The target was a nucleotidyltransferase from Campylobacterales, with this sequence: MNEKELILHKLILLKPEISKEYHITSIALFGSFARGEQTPNSDVDVLVDFSDTPDLLRFIELEEKIKAVLGRNVDLVPRRKLRAELFEQIENEKIAV

The starting nanobody, numbered sequentially like the target rather than by an antibody scheme, was: QVQLQESGGGLVQAGGSLRLSCATSTHSFRIKYAAWFRQAPGKEREFVAVLSLKWGITDYANSVKNRFTISRDNAKNTVYLQMNSLKPEDTAVYYCAALVNPRDTSSGASSINWGQGTQVTVSS

Computed backbone of the complex, before any changes:
Amino acid sequence: MNEKELILHKLILLKPEISKEYHITSIALFGSFARGEQTPNSDVDVLVDFSDTPDLLRFIELEEKIKAVLGRNVDLVPRRKLRAELFEQIENEKIAV
Amino acid sequence: QVQLQESGGGLVQAGGSLRLSCATSTHSFRIKYAAWFRQAPGKEREFVAVLSLKWGITDYANSVKNRFTISRDNAKNTVYLQMNSLKPEDTAVYYCAALVNPRDTSSGASSINWGQGTQVTVSS
Repeated sequence: MNEKELILHKLILLKPEISKEYHITSIALFGSFARGEQTPNSDVDVLVDFSDTPDLLRFIELEEKIKAVLGRNVDLVPRRKLRAELFEQIENEKIAV
Repeated sequence: QVQLQESGGGLVQAGGSLRLSCATSTHSFRIKYAAWFRQAPGKEREFVAVLSLKWGITDYANSVKNRFTISRDNAKNTVYLQMNSLKPEDTAVYYCAALVNPRDTSSGASSINWGQGTQVTVSS
């Protein structure tokens, strides 16, 4: 199982718990891991959308929980806050969980 | 170590403006988020604004939305809080905060590092 497949597997298993706790409506992998261009120190970029947006400390808590499961640094990105110039790139490369 | 140093606080009349600066000093840590919090006398420290350094995403407390702007100088390790249309209820000590990752990507937790604070006083 390659790194991308392992990351996706872990996210799929985690999704039910964190979706309930944090009101998540979607999760996707994007960035270098989705493109297969990651290095040993690459962060895992995770796109997330919420039905009820958490405050900053709750958001950091969620990011740290995902980091603990993946064993790698995670950049958790709320879809609603994504800059428009990045939309096409991310939609083309993202992998829904 | 990560060091954060705020400046730019002071006394200003209601309706006025101030810009706070937060100089960051580190080579051995990666800063993921920079944030401003504030604490008024007798109140808990509350969130003001946050900036994601990688993605440029910003967010604000409802009480400051459209009046305050968080930004970063790409040429400097400095984060700013531009405060416009100031109100007496904005009076507080303002703290810069940074969420940092250790250089090692192992299971070590991220940490929040705080500055010493800078006083902002808004008179009526």

All structures and effects on binding here are computational predictions that experiments would have to confirm.

Round one made two mutations in the nanobody, R30→S and W55→L. R30, in CDR1, formed a salt bridge with the target's D43, while W55, in CDR2, lay against the target's F30, D45, V77 and L86. The pair was expected to hurt binding badly. No reliable pose emerged, and either the lost charge or the lost ring could have been responsible.

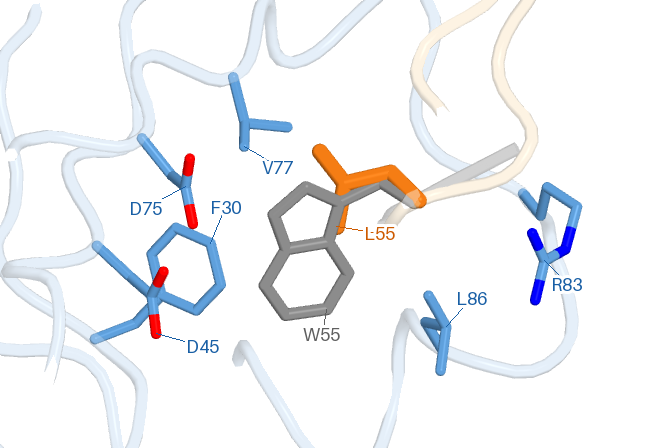
W55→L laid onto the earlier pose near target F30, D45, V77 and L86, with the old side chain gray, the new one orange and target residues blue. Only one of the repeated predictions is pictured each time, with dashes for its possible hydrogen bonds; only those that persist from model to model count as bonds in the text.

Round two returned to the starting design and changed that tryptophan alone, W55→D. This too was expected to hurt severely. The complex could not be modelled with confidence, probably because aspartate removed a broad hydrophobic surface and brought a negative charge near the target's D45.

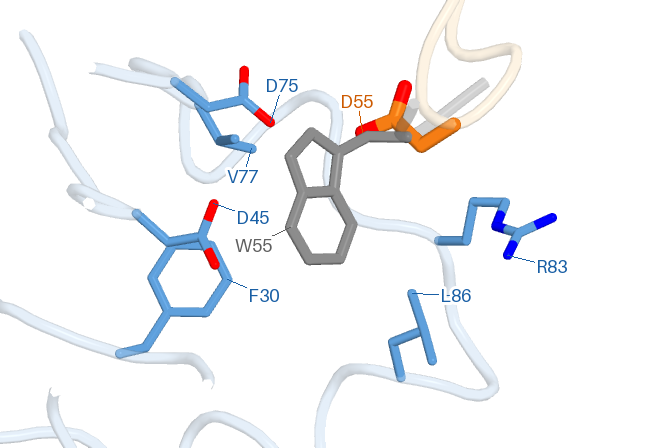
W55→D beside target F30, D45, V77 and L86.

In round three we come to K32→Y, in CDR1. The lysine made a salt bridge with the target's E63 and a hydrogen bond to the backbone of V74. The mutation was expected to hurt a great deal. The pose became uncertain, which suggests that a neutral ring was a poor substitute for a positive charge at this acidic spot.

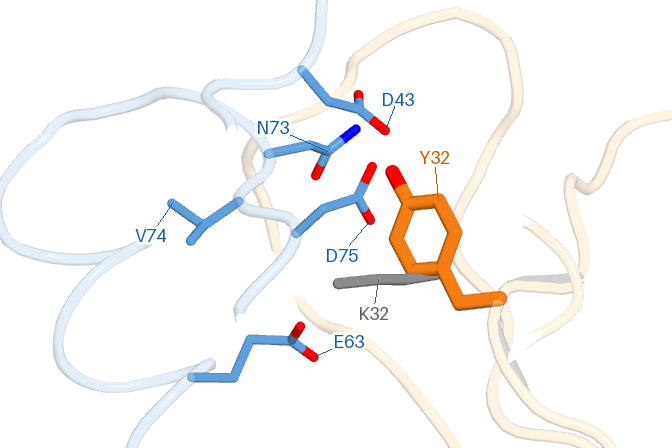
K32→Y laid onto the earlier pose, near target E63, V74 and D75.

Round four combined V50→T and K54→E in CDR2. V50 rested on the target's L56, and K54 paired with the acidic strand residues D45 and D75. Together the mutations were expected to hurt. There was no dependable pose to inspect. Charge repulsion at 54 is plausible, though the more polar threonine may also have contributed.

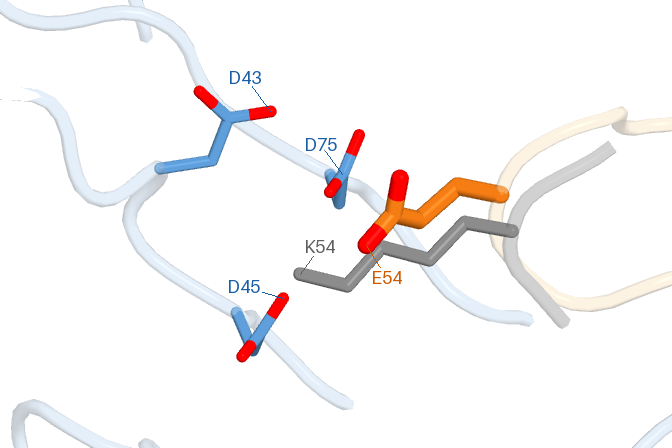
K54→E near target D43, D45 and D75.

Round five tried K32→W, replacing the lysine that held the target's E63 and V74. Binding was expected to suffer. The nanobody settled in a different pose, with the tryptophan against the target's V69, so the lysine's polar contacts may have helped fix the original orientation.

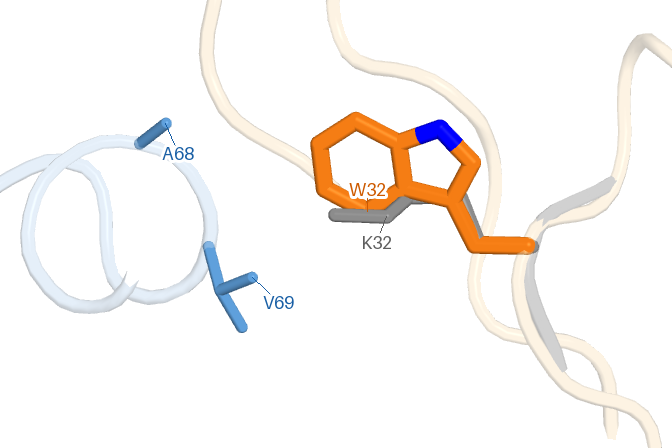
K32→W near target A68 and V69, with the old binder laid onto the new pose.

Round six put another residue at the same position, K32→F. The expected harm was large. No convincing pose was found, and all three aromatic replacements had now fared worse, most likely because none could supply the charge that suited the target's E63.

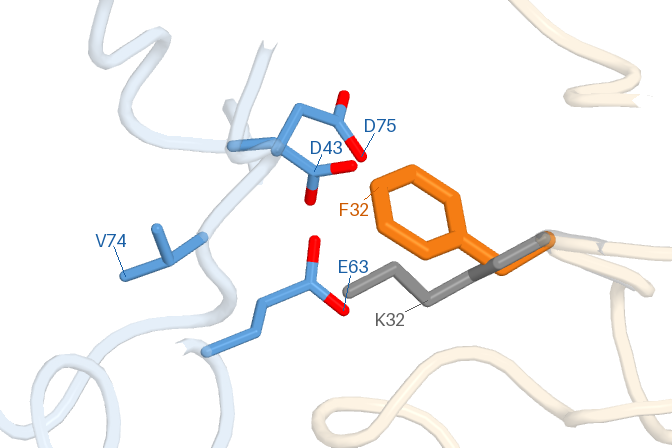
K32→F laid onto the earlier pose, near target E63, V74 and D75.

Round seven paired D59→N with S110→E. D59, in CDR2, formed a salt bridge with the target's K81, and S110, in CDR3, hydrogen-bonded to the target's E64 through both backbone and side chain. This combination was expected to hurt heavily. It left the pose unresolved. Neutralizing the aspartate and placing a glutamate beside E64 could each have been costly.

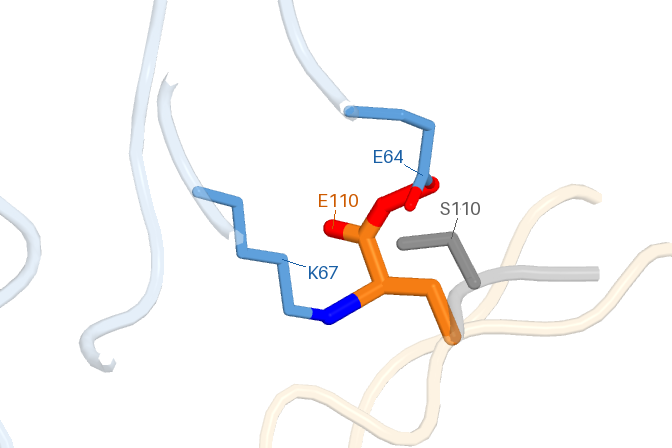
S110→E beside target E64 and K67.

In round eight, K54→L changed just the lysine that bridged the target's D45 and D75. On its own, it was expected to hurt badly. No trustworthy pose remained. As with glutamate earlier, the positive charge was gone, and those aspartates probably needed it as a partner.

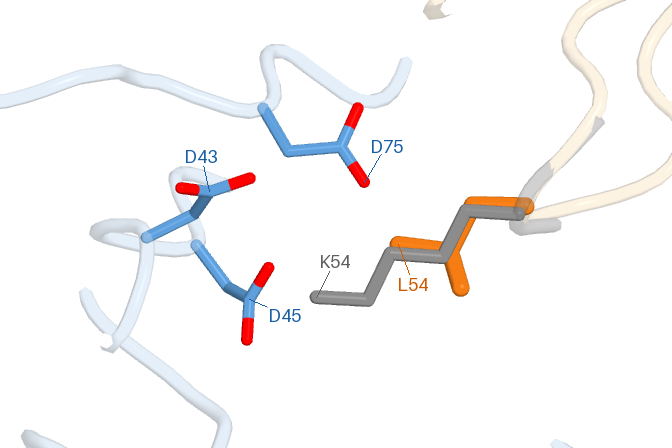
K54→L near target D43, D45 and D75.

Round nine made N101→T and S110→K in CDR3. N101 only grazed the target's K67 and N73, while S110 was hydrogen-bonded to E64. The two were expected to hurt. A lysine beside E64 might sound attractive, but the model gave no firm pose, and we cannot tell which mutation mattered.

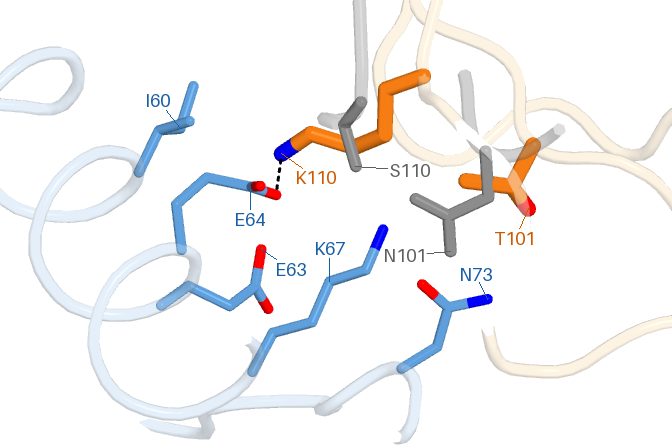
S110→K and N101→T near target E63, E64, K67 and N73.

Round ten tested W55→I at the tryptophan covering the target's F30, V77 and L86. It was expected to hurt sharply. The pose was again unreliable. Isoleucine is hydrophobic, so that property alone seemed insufficient, and the patch may have favored a broad, flat ring.

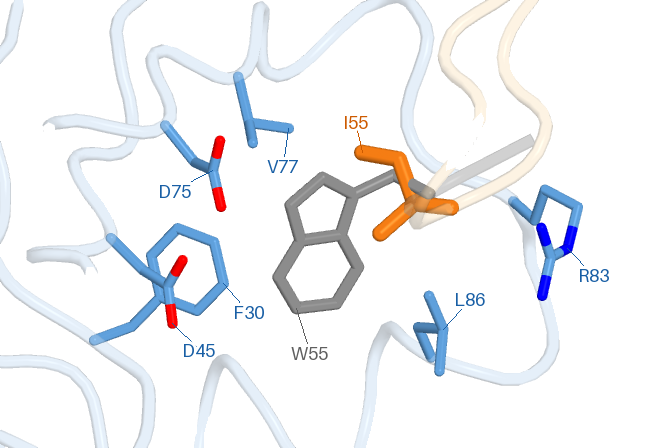
W55→I laid onto the earlier pose, near target F30, V77 and L86.

Round eleven was Y33→I, in CDR1, where the tyrosine both leaned on the target's E63 and hydrogen-bonded to it. The mutation was expected to hurt. No clear pose resulted, perhaps because isoleucine had neither the ring's reach nor its hydroxyl.

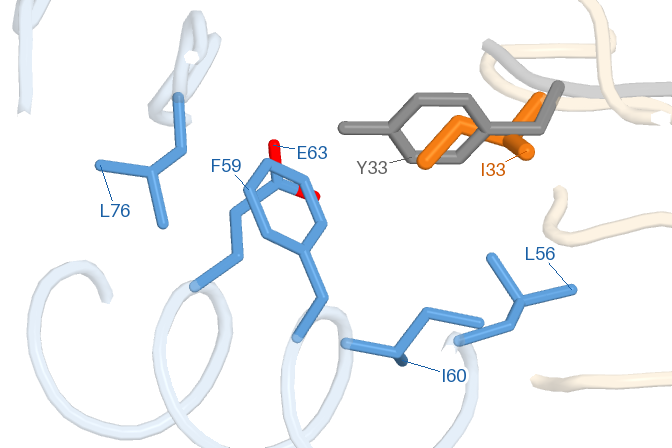
Y33→I near target F59, I60 and E63.

With the starting design still the running best, round twelve made L99→I in CDR3, where the leucine touched I60 on a target helix. This was expected to help, and the variant became the running best. Isoleucine touched the same I60, so the contacts do not explain the gain. Its different branching may simply have fitted better.

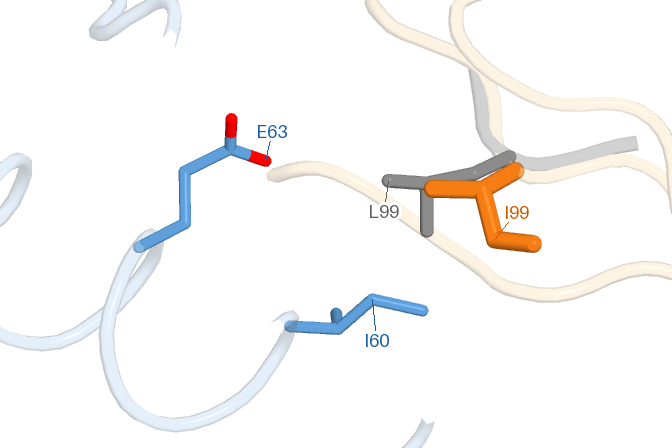
L99→I beside target I60 and E63.

Round thirteen added S52→M, at a CDR2 serine with no lasting contact with the target. The mutation was expected to help and joined L99→I in the running best. Methionine reached the target's F59 and P78. The nanobody's Y33 also gained packing against I60, while its D59 lost packing against K81. The long, nonpolar side chain probably covered hydrophobic surface that serine could not reach.

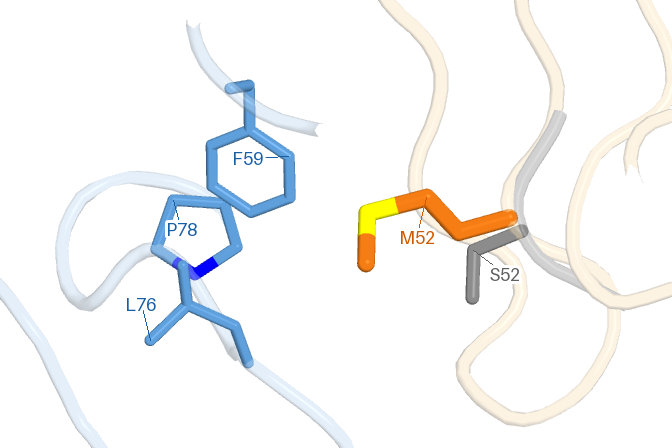
S52→M near target F59, L76 and P78.

Round fourteen tried P102→Q in CDR3, where the proline sat against the target's K67. Little difference was expected, and the running best stood. Glutamine only brushed the target's N73, suggesting that the proline's contact had counted for little.

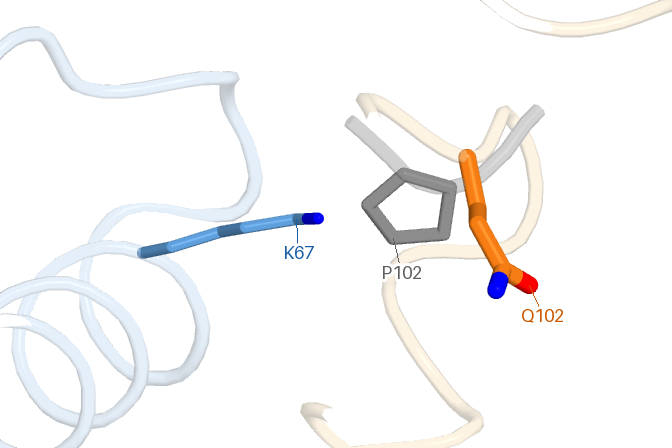
P102→Q beside target K67.

Round fifteen brought W55→F and G56→K together in CDR2. In the running best, W55 lay on the target's F30, V77 and L86, with a backbone hydrogen bond to R83, which G56 scarcely reached. The pair was expected to help, and both were carried forward. Phenylalanine kept F30 and V77 but gave up L86 and the hydrogen bond, and the nanobody's M52 lost P78. The new lysine sat near the like-charged R83. These contacts do not account for the improvement, and neither mutation can take the credit alone. Still, keeping an aromatic ring may be why phenylalanine was tolerated where leucine, isoleucine and aspartate had fared poorly.

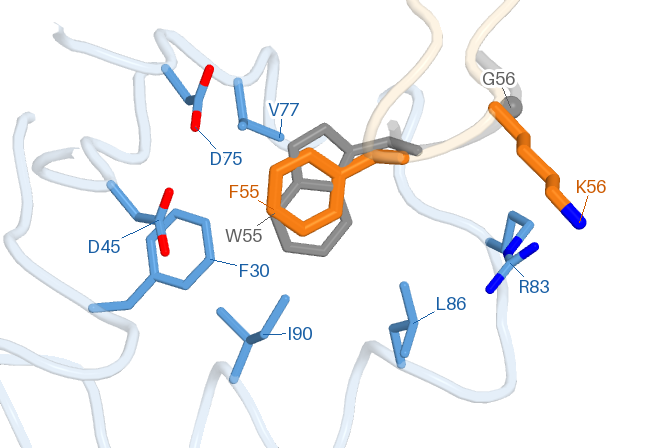
W55→F and G56→K near target F30, V77, R83 and L86.

Round sixteen made A109→M, at a CDR3 alanine in glancing contact with the target's E64 and K67. It was expected to leave binding about the same and was not kept. Methionine was just as peripheral, and the neighboring S110 lost its backbone hydrogen bond to E64. The extra length apparently found nothing to fill.

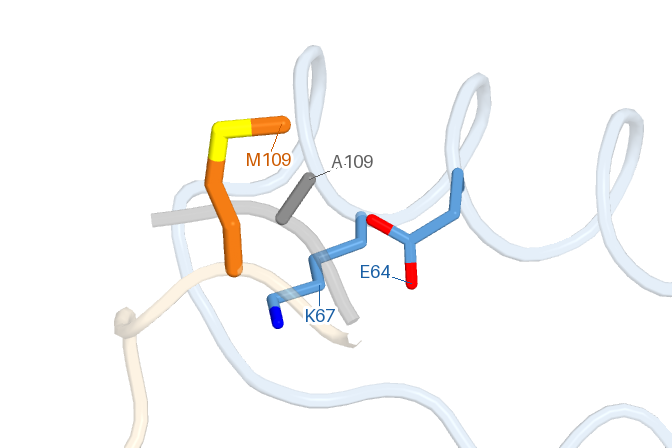
A109→M near target E64 and K67.

In round seventeen, N101→R replaced the asparagine that skimmed the target's K67 and N73. It was expected neither to help nor to hurt, so the running best stayed. Yet arginine made a salt bridge with the target's D43 and both packed against and hydrogen-bonded to N73, while the nanobody's M52 regained P78. Perhaps the cost of ordering and desolvating a long, charged side chain offset those gains.

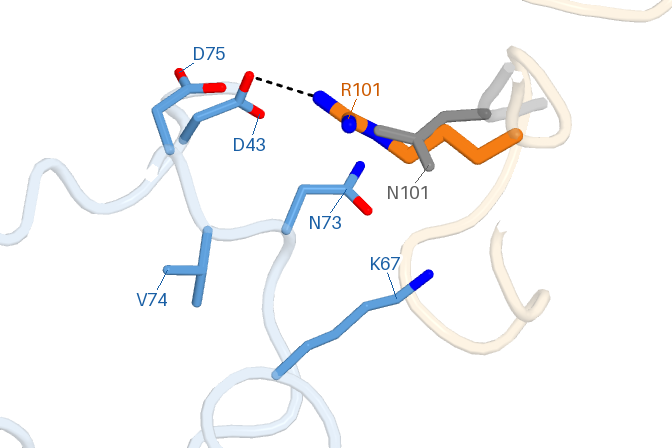
N101→R near target D43, K67 and N73.

Round eighteen tried S110→Y at the serine that touched and hydrogen-bonded to the target's E64. No real change was expected, and the mutation was set aside. Tyrosine spread across the target's I60, E63, E64 and K67, keeping the backbone bond to E64 and moving its side-chain bond to E63. The nanobody's Y33 gained the target's F59 and its F55 gained D75, but M52 lost F59. There was evidently room for a ring, though the gains and losses may have cancelled.

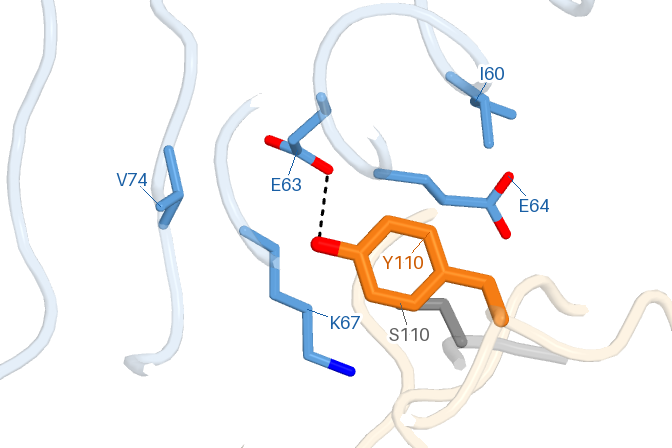
S110→Y near target I60, E63, E64 and K67.

Round nineteen was G108→Y, at a CDR3 glycine whose backbone hydrogen-bonded to the target's K67. The expected effect was negligible, leaving the running best in place. That bond survived, presumably because it needed no particular side chain. Elsewhere, the nanobody's Y33 gained packing on F59 and its N101 a hydrogen bond to N73, while K32 lost a salt bridge with the target's D75.

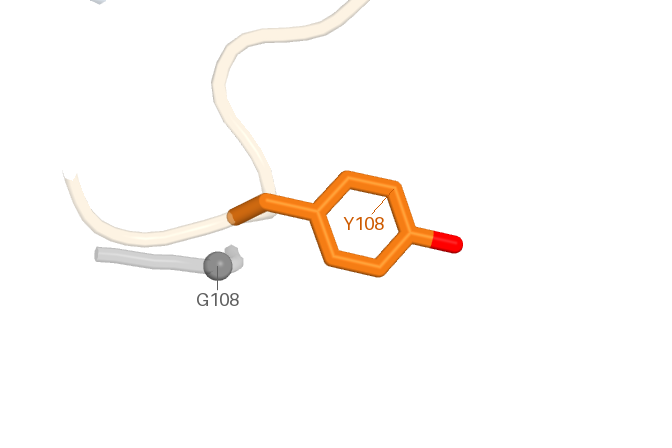
G108→Y, with no target residue close enough to be drawn.

The overall best was therefore the design from round fifteen, carrying L99→I, S52→M, W55→F and G56→K. It had a confidently modelled interface and was predicted to bind far better than the start. Its sequence was: QVQLQESGGGLVQAGGSLRLSCATSTHSFRIKYAAWFRQAPGKEREFVAVLMLKFKITDYANSVKNRFTISRDNAKNTVYLQMNSLKPEDTAVYYCAAIVNPRDTSSGASSINWGQGTQVTVSS

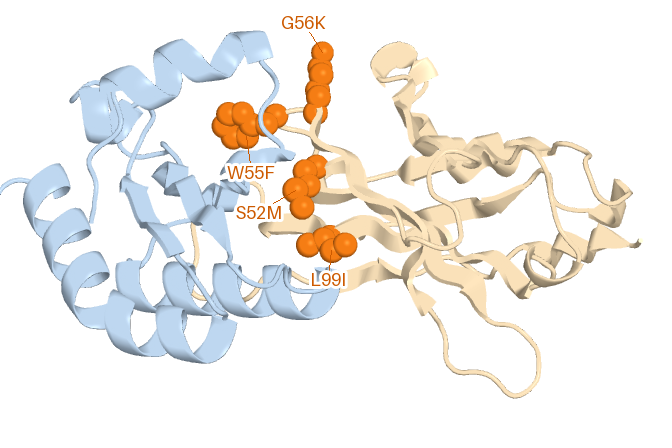
The whole final complex, with the target pale blue, the nanobody pale orange and side chains that differ from the start as orange spheres.

So what did this target want from a binder? The predictions favored positive charges facing its acidic residues, with the nanobody's K32 against E63 and D75, and its K54 against D45 and D75. They also favored Y33 against the target's I60 and E63. The nanobody's R30 and D59 kept their salt bridges with D43 and K81, and S110 its hydrogen bonds to E64, although the first two were never changed alone and tyrosine served about as well at 110.

For hydrophobic packing, the predictions favored an aromatic ring at nanobody position 55 over the target's F30 and V77, methionine at 52 against F59, and isoleucine at 99 against I60. The nanobody's F37, F47 and V50 covered the target's L56, and its I57 rested on K81. K56 came along with F55, and its own value remained unknown.

The predictions argued against aromatic residues at 32, losing the positive charge at 54, and giving up the rings at 33 or 55. Larger side chains at CDR3 positions 101, 102, 108, 109 and 110 brought no expected gain, even when they added contacts.